User: The target is the putative regulatory protein MalR: MIDFESKFGKCPMYYTMSAVEGKWKWIILWEIYKAEVIRYNKLREELQPIAHKTLSKQLKELETSKLIHREQYNEVPPKVEYSLTNEGKTLIPILELMYQWGEKHIPKKE

The starting minibinder is: SNGLSEEEAEELAEMEDYILRMLSTARMFLILPRFAMEQVPPDSPRGRLLRAMEREILFLKAFFRRSLAEVRARQ

A model of the two together, with the target as the first chain:
Amino acid sequence: MIDFESKFGKCPMYYTMSAVEGKWKWIILWEIYKAEVIRYNKLREELQPIAHKTLSKQLKELETSKLIHREQYNEVPPKVEYSLTNEGKTLIPILELMYQWGEKHIPKKE
Amino acid sequence: SNGLSEEEAEELAEMEDYILRMLSTARMFLILPRFAMEQVPPDSPRGRLLRAMEREILFLKAFFRRSLAEVRARQ
Repeated sequence: MIDFESKFGKCPMYYTMSAVEGKWKWIILWEIYKAEVIRYNKLREELQPIAHKTLSKQLKELETSKLIHREQYNEVPPKVEYSLTNEGKTLIPILELMYQWGEKHIPKKE
Repeated sequence: SNGLSEEEAEELAEMEDYILRMLSTARMFLILPRFAMEQVPPDSPRGRLLRAMEREILFLKAFFRRSLAEVRARQ
């Protein structure tokens, strides 16, 4: 099998792309940013129709990449909250640029 | 097929899925240097940096395209 990390481990663009690959990671980062702190259930509600298993996997990957912080409060029922790390916040200007591009390029009614 | 165990078929499917996600990510990332290059002189230091970024993303995209073909040939 192809070992992408062996080939591209020192490539800055590969590193960045792998940290935020796919459909969900950018959306998750944006939702957490908007809320500053958000509960798991609220995040899942905002991202419907995302499956629980998919959201949990994406959040774990983002946590492993140190882009989000997970805090669990041992109450009944347990409360889990997510926030951006300082590193995760450094990605927000990239999202803002993408948003600006979208604003300029959404088709105009003609 | 009889050429692939169930485990091997699952691994190839997971690899194909990853490569497709990386190709999609690369296409999205190309937006950034291309949009920014519209805002600066092409021969400026920033313009040269943005072209280098674009070339790196295109190189990765081409590599993932070849990898996708190799994976699909095994399926």

Model: All structures and binding outcomes here are computed predictions, not measurements.

User: What does T25D/I31Y do in the first round?

Model: The calculation strongly disfavors it. On the binder's first helix, Thr25 lies against target Met17 and Glu21. Aspartate keeps the hydrogen bond to the target's Gly22 backbone, but loses Met17 and brings a negative charge near Glu21, probably causing repulsion. Binder Tyr31 meets target Trp101, as isoleucine does.

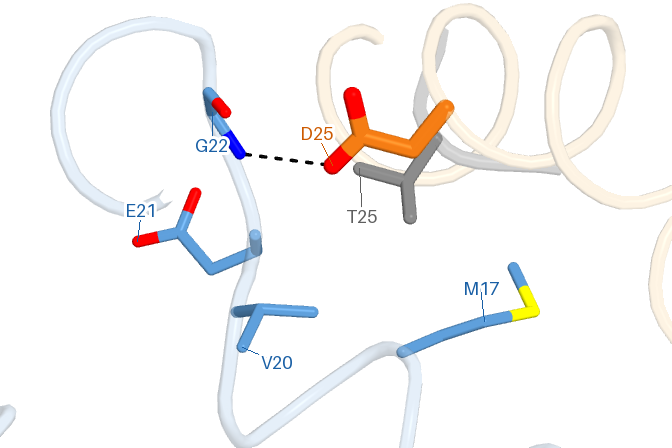
T25D, with the old side chain gray, the new one orange, and target Met17, Val20, Glu21 and Gly22 blue. These views use one predicted model apiece and draw its polar contacts as dashes; a bond that most other predictions lack is treated as absent in the text.

User: What about M28K/F64V?

Model: It is also heavily disfavored. Binder Met28 normally touches target Trp26 and Met98, while Phe64, on the second helix, meets target Phe4 and Tyr14. The mutant cannot be placed reliably, so harm from adding charge and removing hydrophobic bulk is only an inference.

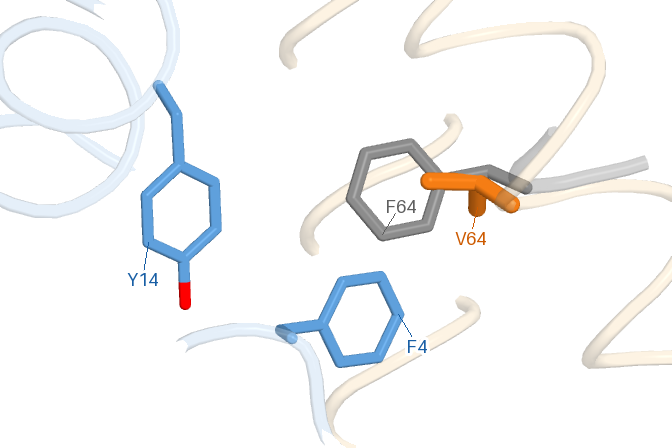
F64V beside target Phe4 and Tyr14.

User: And A52F/I57T?

Model: The calculation is essentially indifferent, so the starting design stays. On the second helix, neither residue at position 52 engages the target consistently, and the smaller Thr57 only grazes target Met13, where isoleucine rests against it.

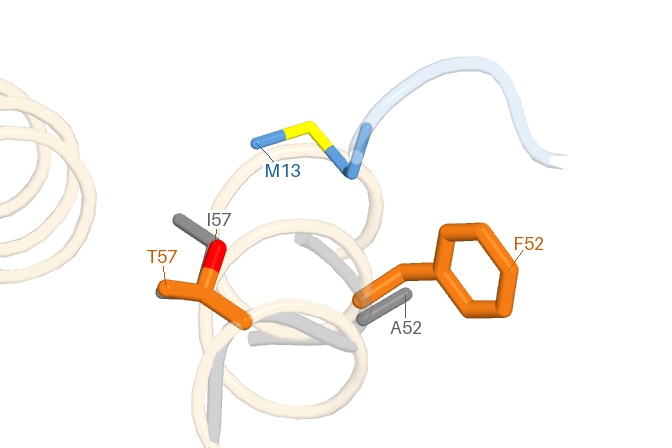
A52F/I57T with target Met13.

User: How does T25M/F63Y fare?

Model: It is disfavored. Binder Met25 reaches target Val20 but gives up the hydrogen bond to the Gly22 backbone, possibly a poor trade. On the second helix, Tyr63 keeps target Phe4, Lys7 and Phe8 while losing Ile2.

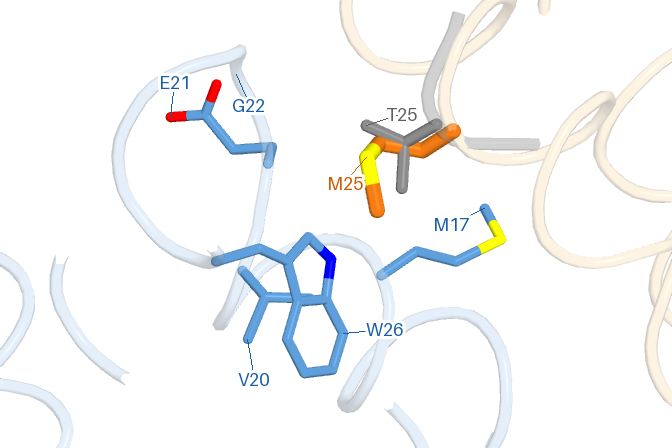
T25M among target Met17, Val20, Glu21, Gly22 and Trp26.

User: What if the pair is M15Q/F63Y?

Model: The calculation favors it, making it the running best. On the first helix, Met15 touches target Met1 and Phe4; glutamine touches Met1 and Ile2 and hydrogen-bonds to the Ile2 backbone. An amide plausibly suits this loop, where backbone groups are available. Binder Tyr63 behaves as in the previous round, suggesting that its partner mutation makes the difference, though neither is tested alone.

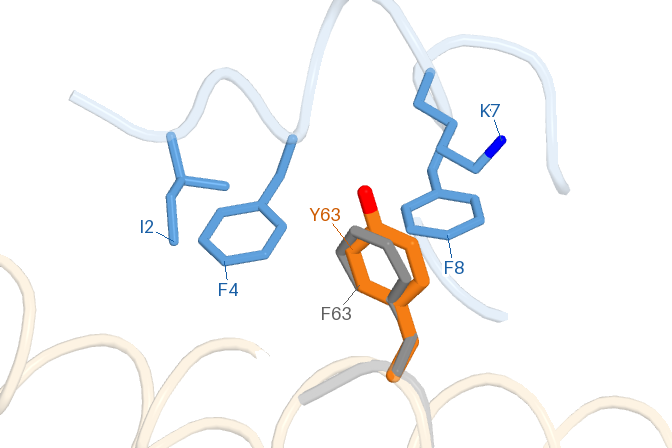
F63Y with target Ile2, Phe4, Lys7 and Phe8.

User: From there, what does M22H/F64I do?

Model: It is disfavored by a wide margin. Met22, on the first helix, spans target Tyr14, Met17, Ser18 and Glu21. Histidine hydrogen-bonds to Tyr14 and touches Phe4 but abandons the rest, while binder Ile64 loses target Tyr14. A flexible methionine and a broad aromatic ring may cover this surface better.

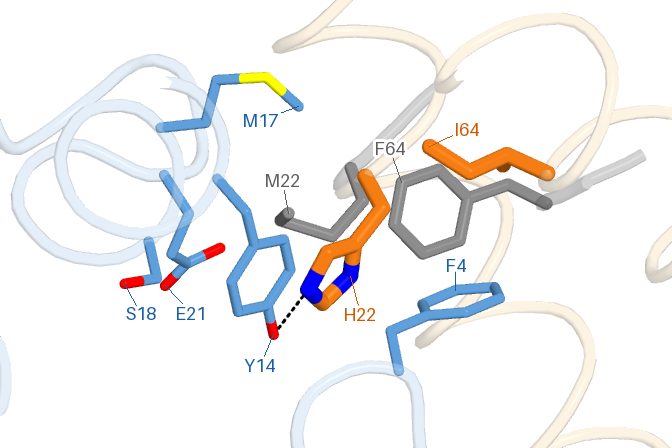
M22H/F64I with target Phe4, Tyr14, Met17, Ser18 and Glu21.

User: How about I19W/R21N?

Model: The calculation disfavors this first-helix pair. Binder Ile19 rests on target Phe4, whereas the bulkier tryptophan finds no stable partner. Binder Asn21 replaces arginine's salt bridge to target Glu21 with a hydrogen bond. Either loss could matter.

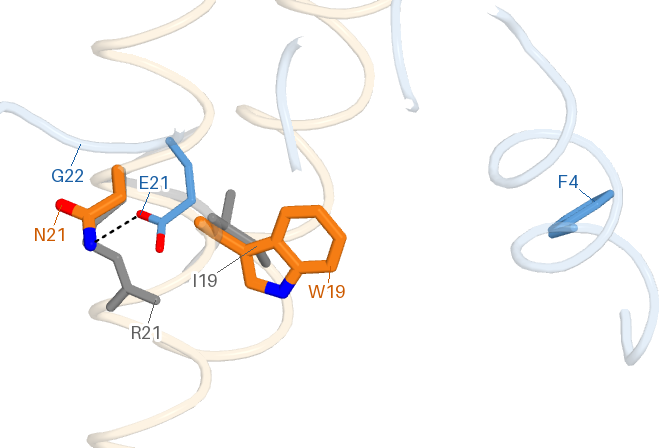
I19W/R21N with target Phe4, Glu21 and Gly22.

User: And L60M/F64D?

Model: This round is disfavored too. On the second helix, Met60 keeps leucine's contacts with target Phe8, Met13 and Tyr14 and adds Met17. Binder Asp64, however, loses target Tyr14 and sets a charge against nonpolar Phe4, which seems the likelier cost.

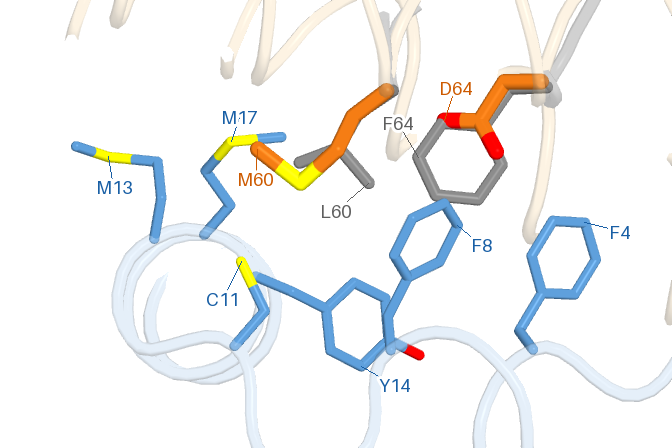
L60M/F64D with target Phe4, Phe8, Cys11, Met13, Tyr14 and Met17.

User: What happens with Y18F/P33F?

Model: It is favored, and both first-helix mutations join the running best. Binder Phe18 stays on target Phe4 without tyrosine's hydrogen bond to Tyr14, so that bond appears dispensable. Binder Phe33 reaches target Met13, whereas proline has no lasting contact. Replacing proline may also steady the helix, but these contributions cannot be separated.

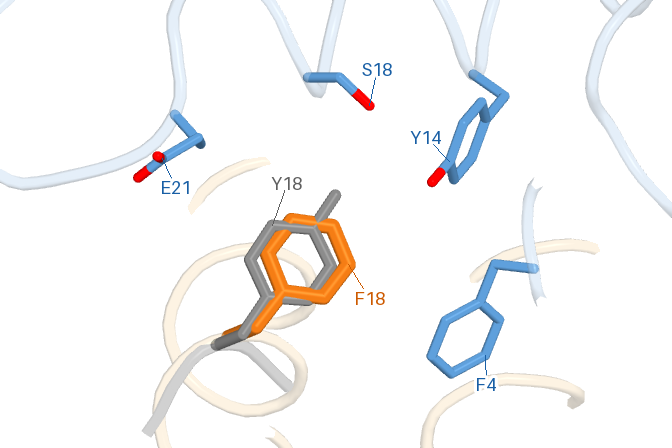
Y18F near target Phe4, Tyr14, Ser18 and Glu21.

User: What does L32Y/S67F give?

Model: A strongly disfavored design. On the first helix, Tyr32 keeps target Leu97 and Met98 and adds Trp101; on the second, Phe67 keeps target Phe4 and adds Ile2. Yet binder Met28 loses target Met98, and binder Phe59 loses target Phe8. The larger rings may push their neighbors out of place.

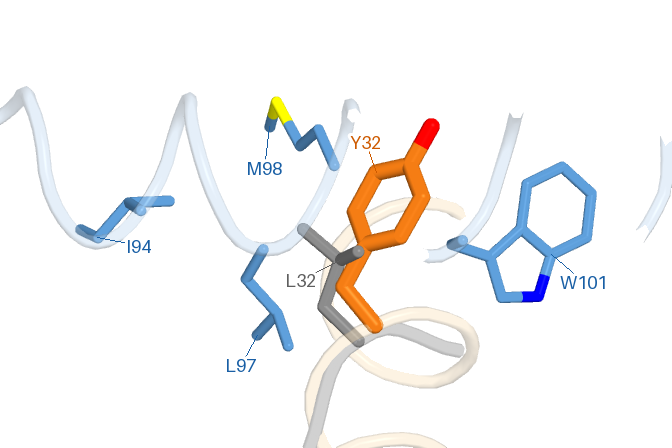
L32Y with target Ile94, Leu97, Met98 and Trp101.

User: And M22Y/L60E?

Model: The calculation disfavors it sharply. Binder Tyr22 retains target Tyr14 and Met17 but loses Ser18 and Glu21. Binder Glu60 holds only target Phe8, releasing Met13 and Tyr14. A carboxylate probably suits this hydrophobic patch poorly, although both mutations may contribute.

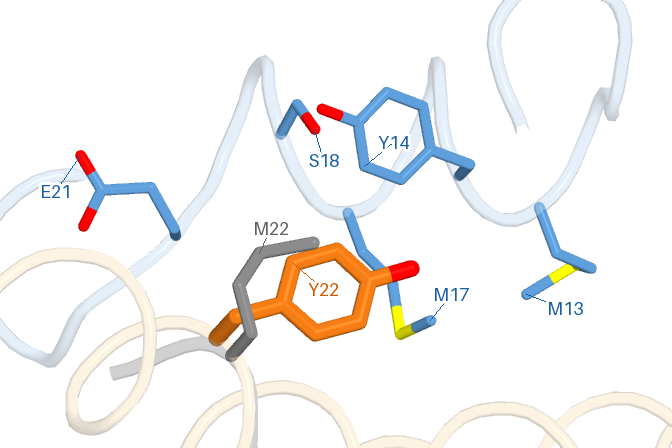
M22Y with target Met13, Tyr14, Met17, Ser18 and Glu21.

User: How does M53A/I57T compare?

Model: It is favored and becomes the running best. On the second helix, position 53 only brushes target Met13 before and after, and Thr57 eases away from Met13 and Met17. Meanwhile binder Phe29 gains target Met13, and binder Leu60 gains target Cys11. Smaller side chains may let neighbors settle, but I57T brings no clear change alongside A52F, so it cannot simply take the credit.

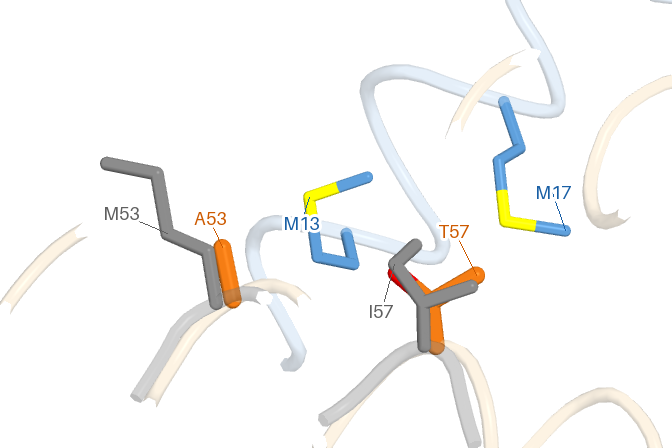
M53A/I57T beside target Met13 and Met17.

User: What about E11K/E56L?

Model: The result is about even, and neither mutation is kept. Position 11, on the first helix, still touches target Met1, and position 56, on the second, still meets target Cys11 and Met13. Neither contact seems to need a negative charge.

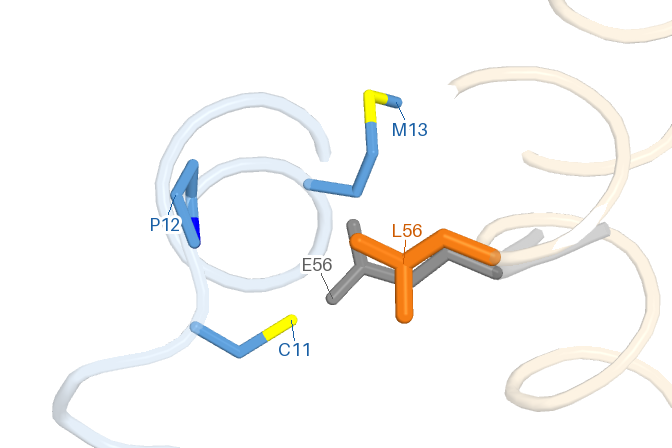
E56L near target Cys11, Pro12 and Met13.

User: And A36F/F59L?

Model: That pair is disfavored. On the first helix, Phe36 leans on target Leu97, which alanine scarcely reaches, but binder Leu32 and Phe35 lose that same residue, suggesting competition for space. On the second helix, Leu59 gives up phenylalanine's contact with target Phe8.

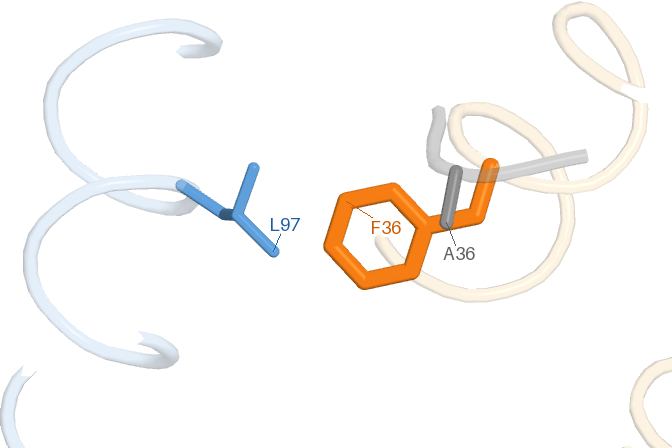
A36F beside target Leu97.

User: What comes of F18R/A53M?

Model: The calculation disfavors it. Binder Arg18 forms a salt bridge with target Glu5 and a hydrogen bond to Tyr14, but the aromatic contact with Phe4 disappears. The restored Met53 has no consistent target partner, and binder Leu60 loses target Cys11. The polar gains apparently fail to repay the lost packing.

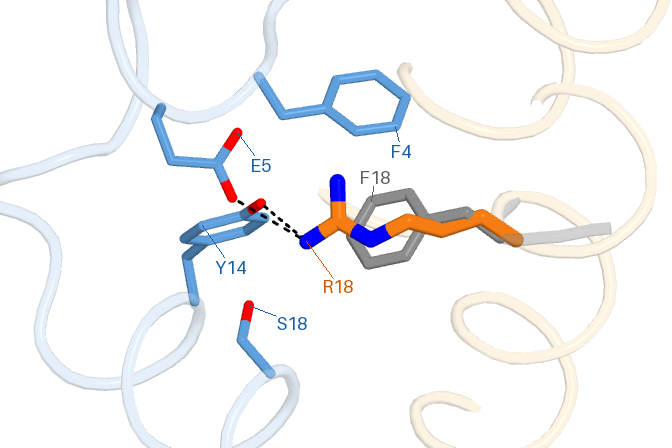
F18R with target Phe4, Glu5, Tyr14 and Ser18.

User: How does E11L/F35V do?

Model: It comes out disfavored. Binder Leu11 preserves the contact with target Met1. On the first helix, Phe35 spreads across target Leu97, Gln100, Trp101 and Lys104, while valine reaches only Trp101. That shrinking coverage is the likelier cause.

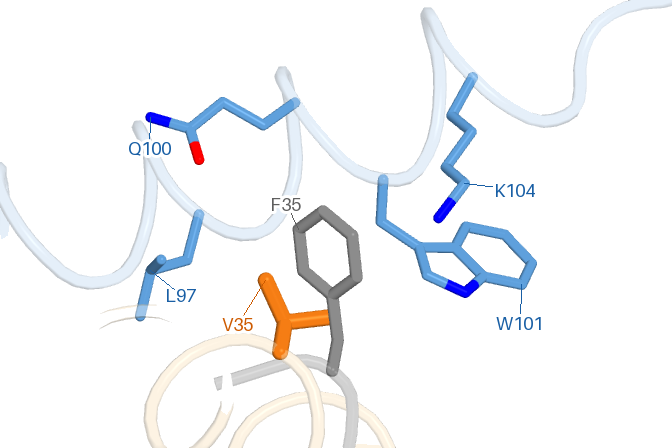
F35V with target Leu97, Gln100, Trp101 and Lys104.

User: And F29Y/L60I?

Model: This is disfavored as well. Binder Phe29, on the first helix, nestles among target Met13, Thr16, Met17, Val20 and Trp26. Tyrosine adds a hydrogen bond to the Thr16 backbone but loses Val20, while binder Ile60 exchanges target Cys11 for Met17. An extra hydroxyl or different branching may disturb a close fit.

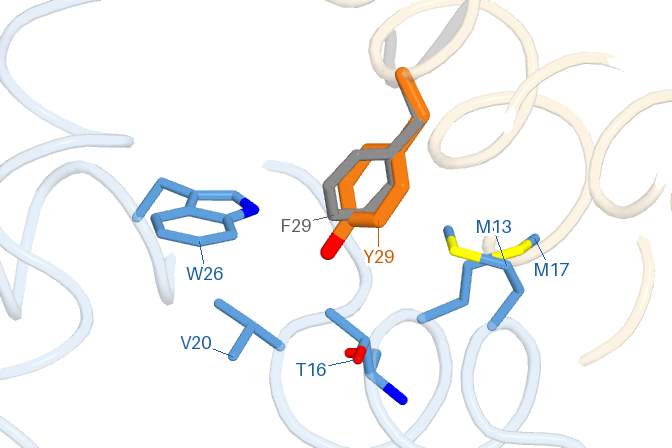
F29Y among target Met13, Thr16, Met17, Val20 and Trp26.

User: What does E56Q/L60N do?

Model: The calculation disfavors it. Binder Gln56 keeps target Cys11 and Met13 and adds a hydrogen bond to the Met13 backbone. Binder Asn60 touches target Phe8 and Met17 but loses Cys11, Met13 and Tyr14, probably because a small polar amide replaces leucine poorly here.

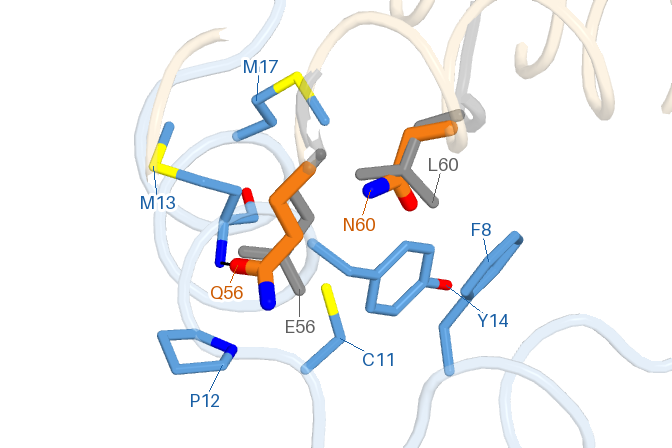
E56Q/L60N with target Phe8, Cys11, Pro12, Met13, Tyr14 and Met17.

User: Which design is best overall?

Model: The one carrying M15Q/Y18F/P33F/M53A/I57T/F63Y, which is strongly favored over the start and has a confidently predicted interface: SNGLSEEEAEELAEQEDFILRMLSTARMFLILFRFAMEQVPPDSPRGRLLRAAERETLFLKAYFRRSLAEVRARQ

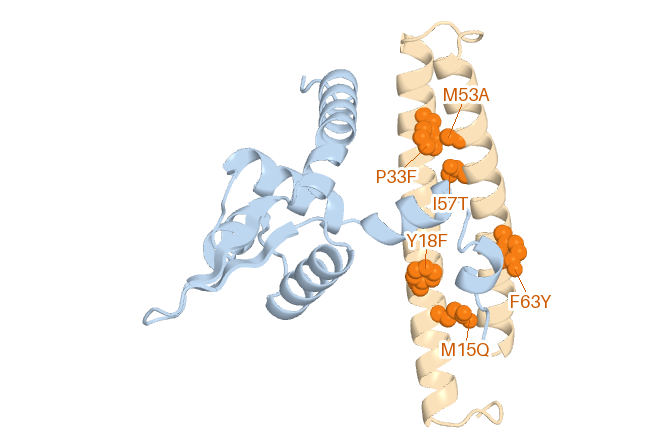
The final complex, with the target pale blue, the binder pale orange and the mutated side chains as orange spheres.

User: What does this target want from a binder?

Model: The predictions favor closely fitted hydrophobic side chains, though paired mutations leave individual preferences tentative. Binder Phe18, Ile19, Phe59, Tyr63 and Phe64 cover the aromatic patch around target Phe4 and Phe8. Binder Met22, Phe29, Phe33 and Leu60 cover the region of target Met13, Tyr14 and Met17, with small residues accommodated at binder positions 53 and 57. Binder Met28, Ile31, Leu32 and Phe35 meet the target helix bearing Leu97, Met98 and Trp101.

The favored polar contacts are specific: binder Gln15 and Thr25 bond to the target backbone at Ile2 and Gly22, respectively, and binder Arg21 pairs with target Glu21.

The predictions argue against an acid at binder position 25, charged or polar residues at 60 and 64, smaller replacements for the rings at 35, 59 and 64, and new rings at 19, 22, 32 and 36. An added contact tends not to help when existing packing is lost along with it.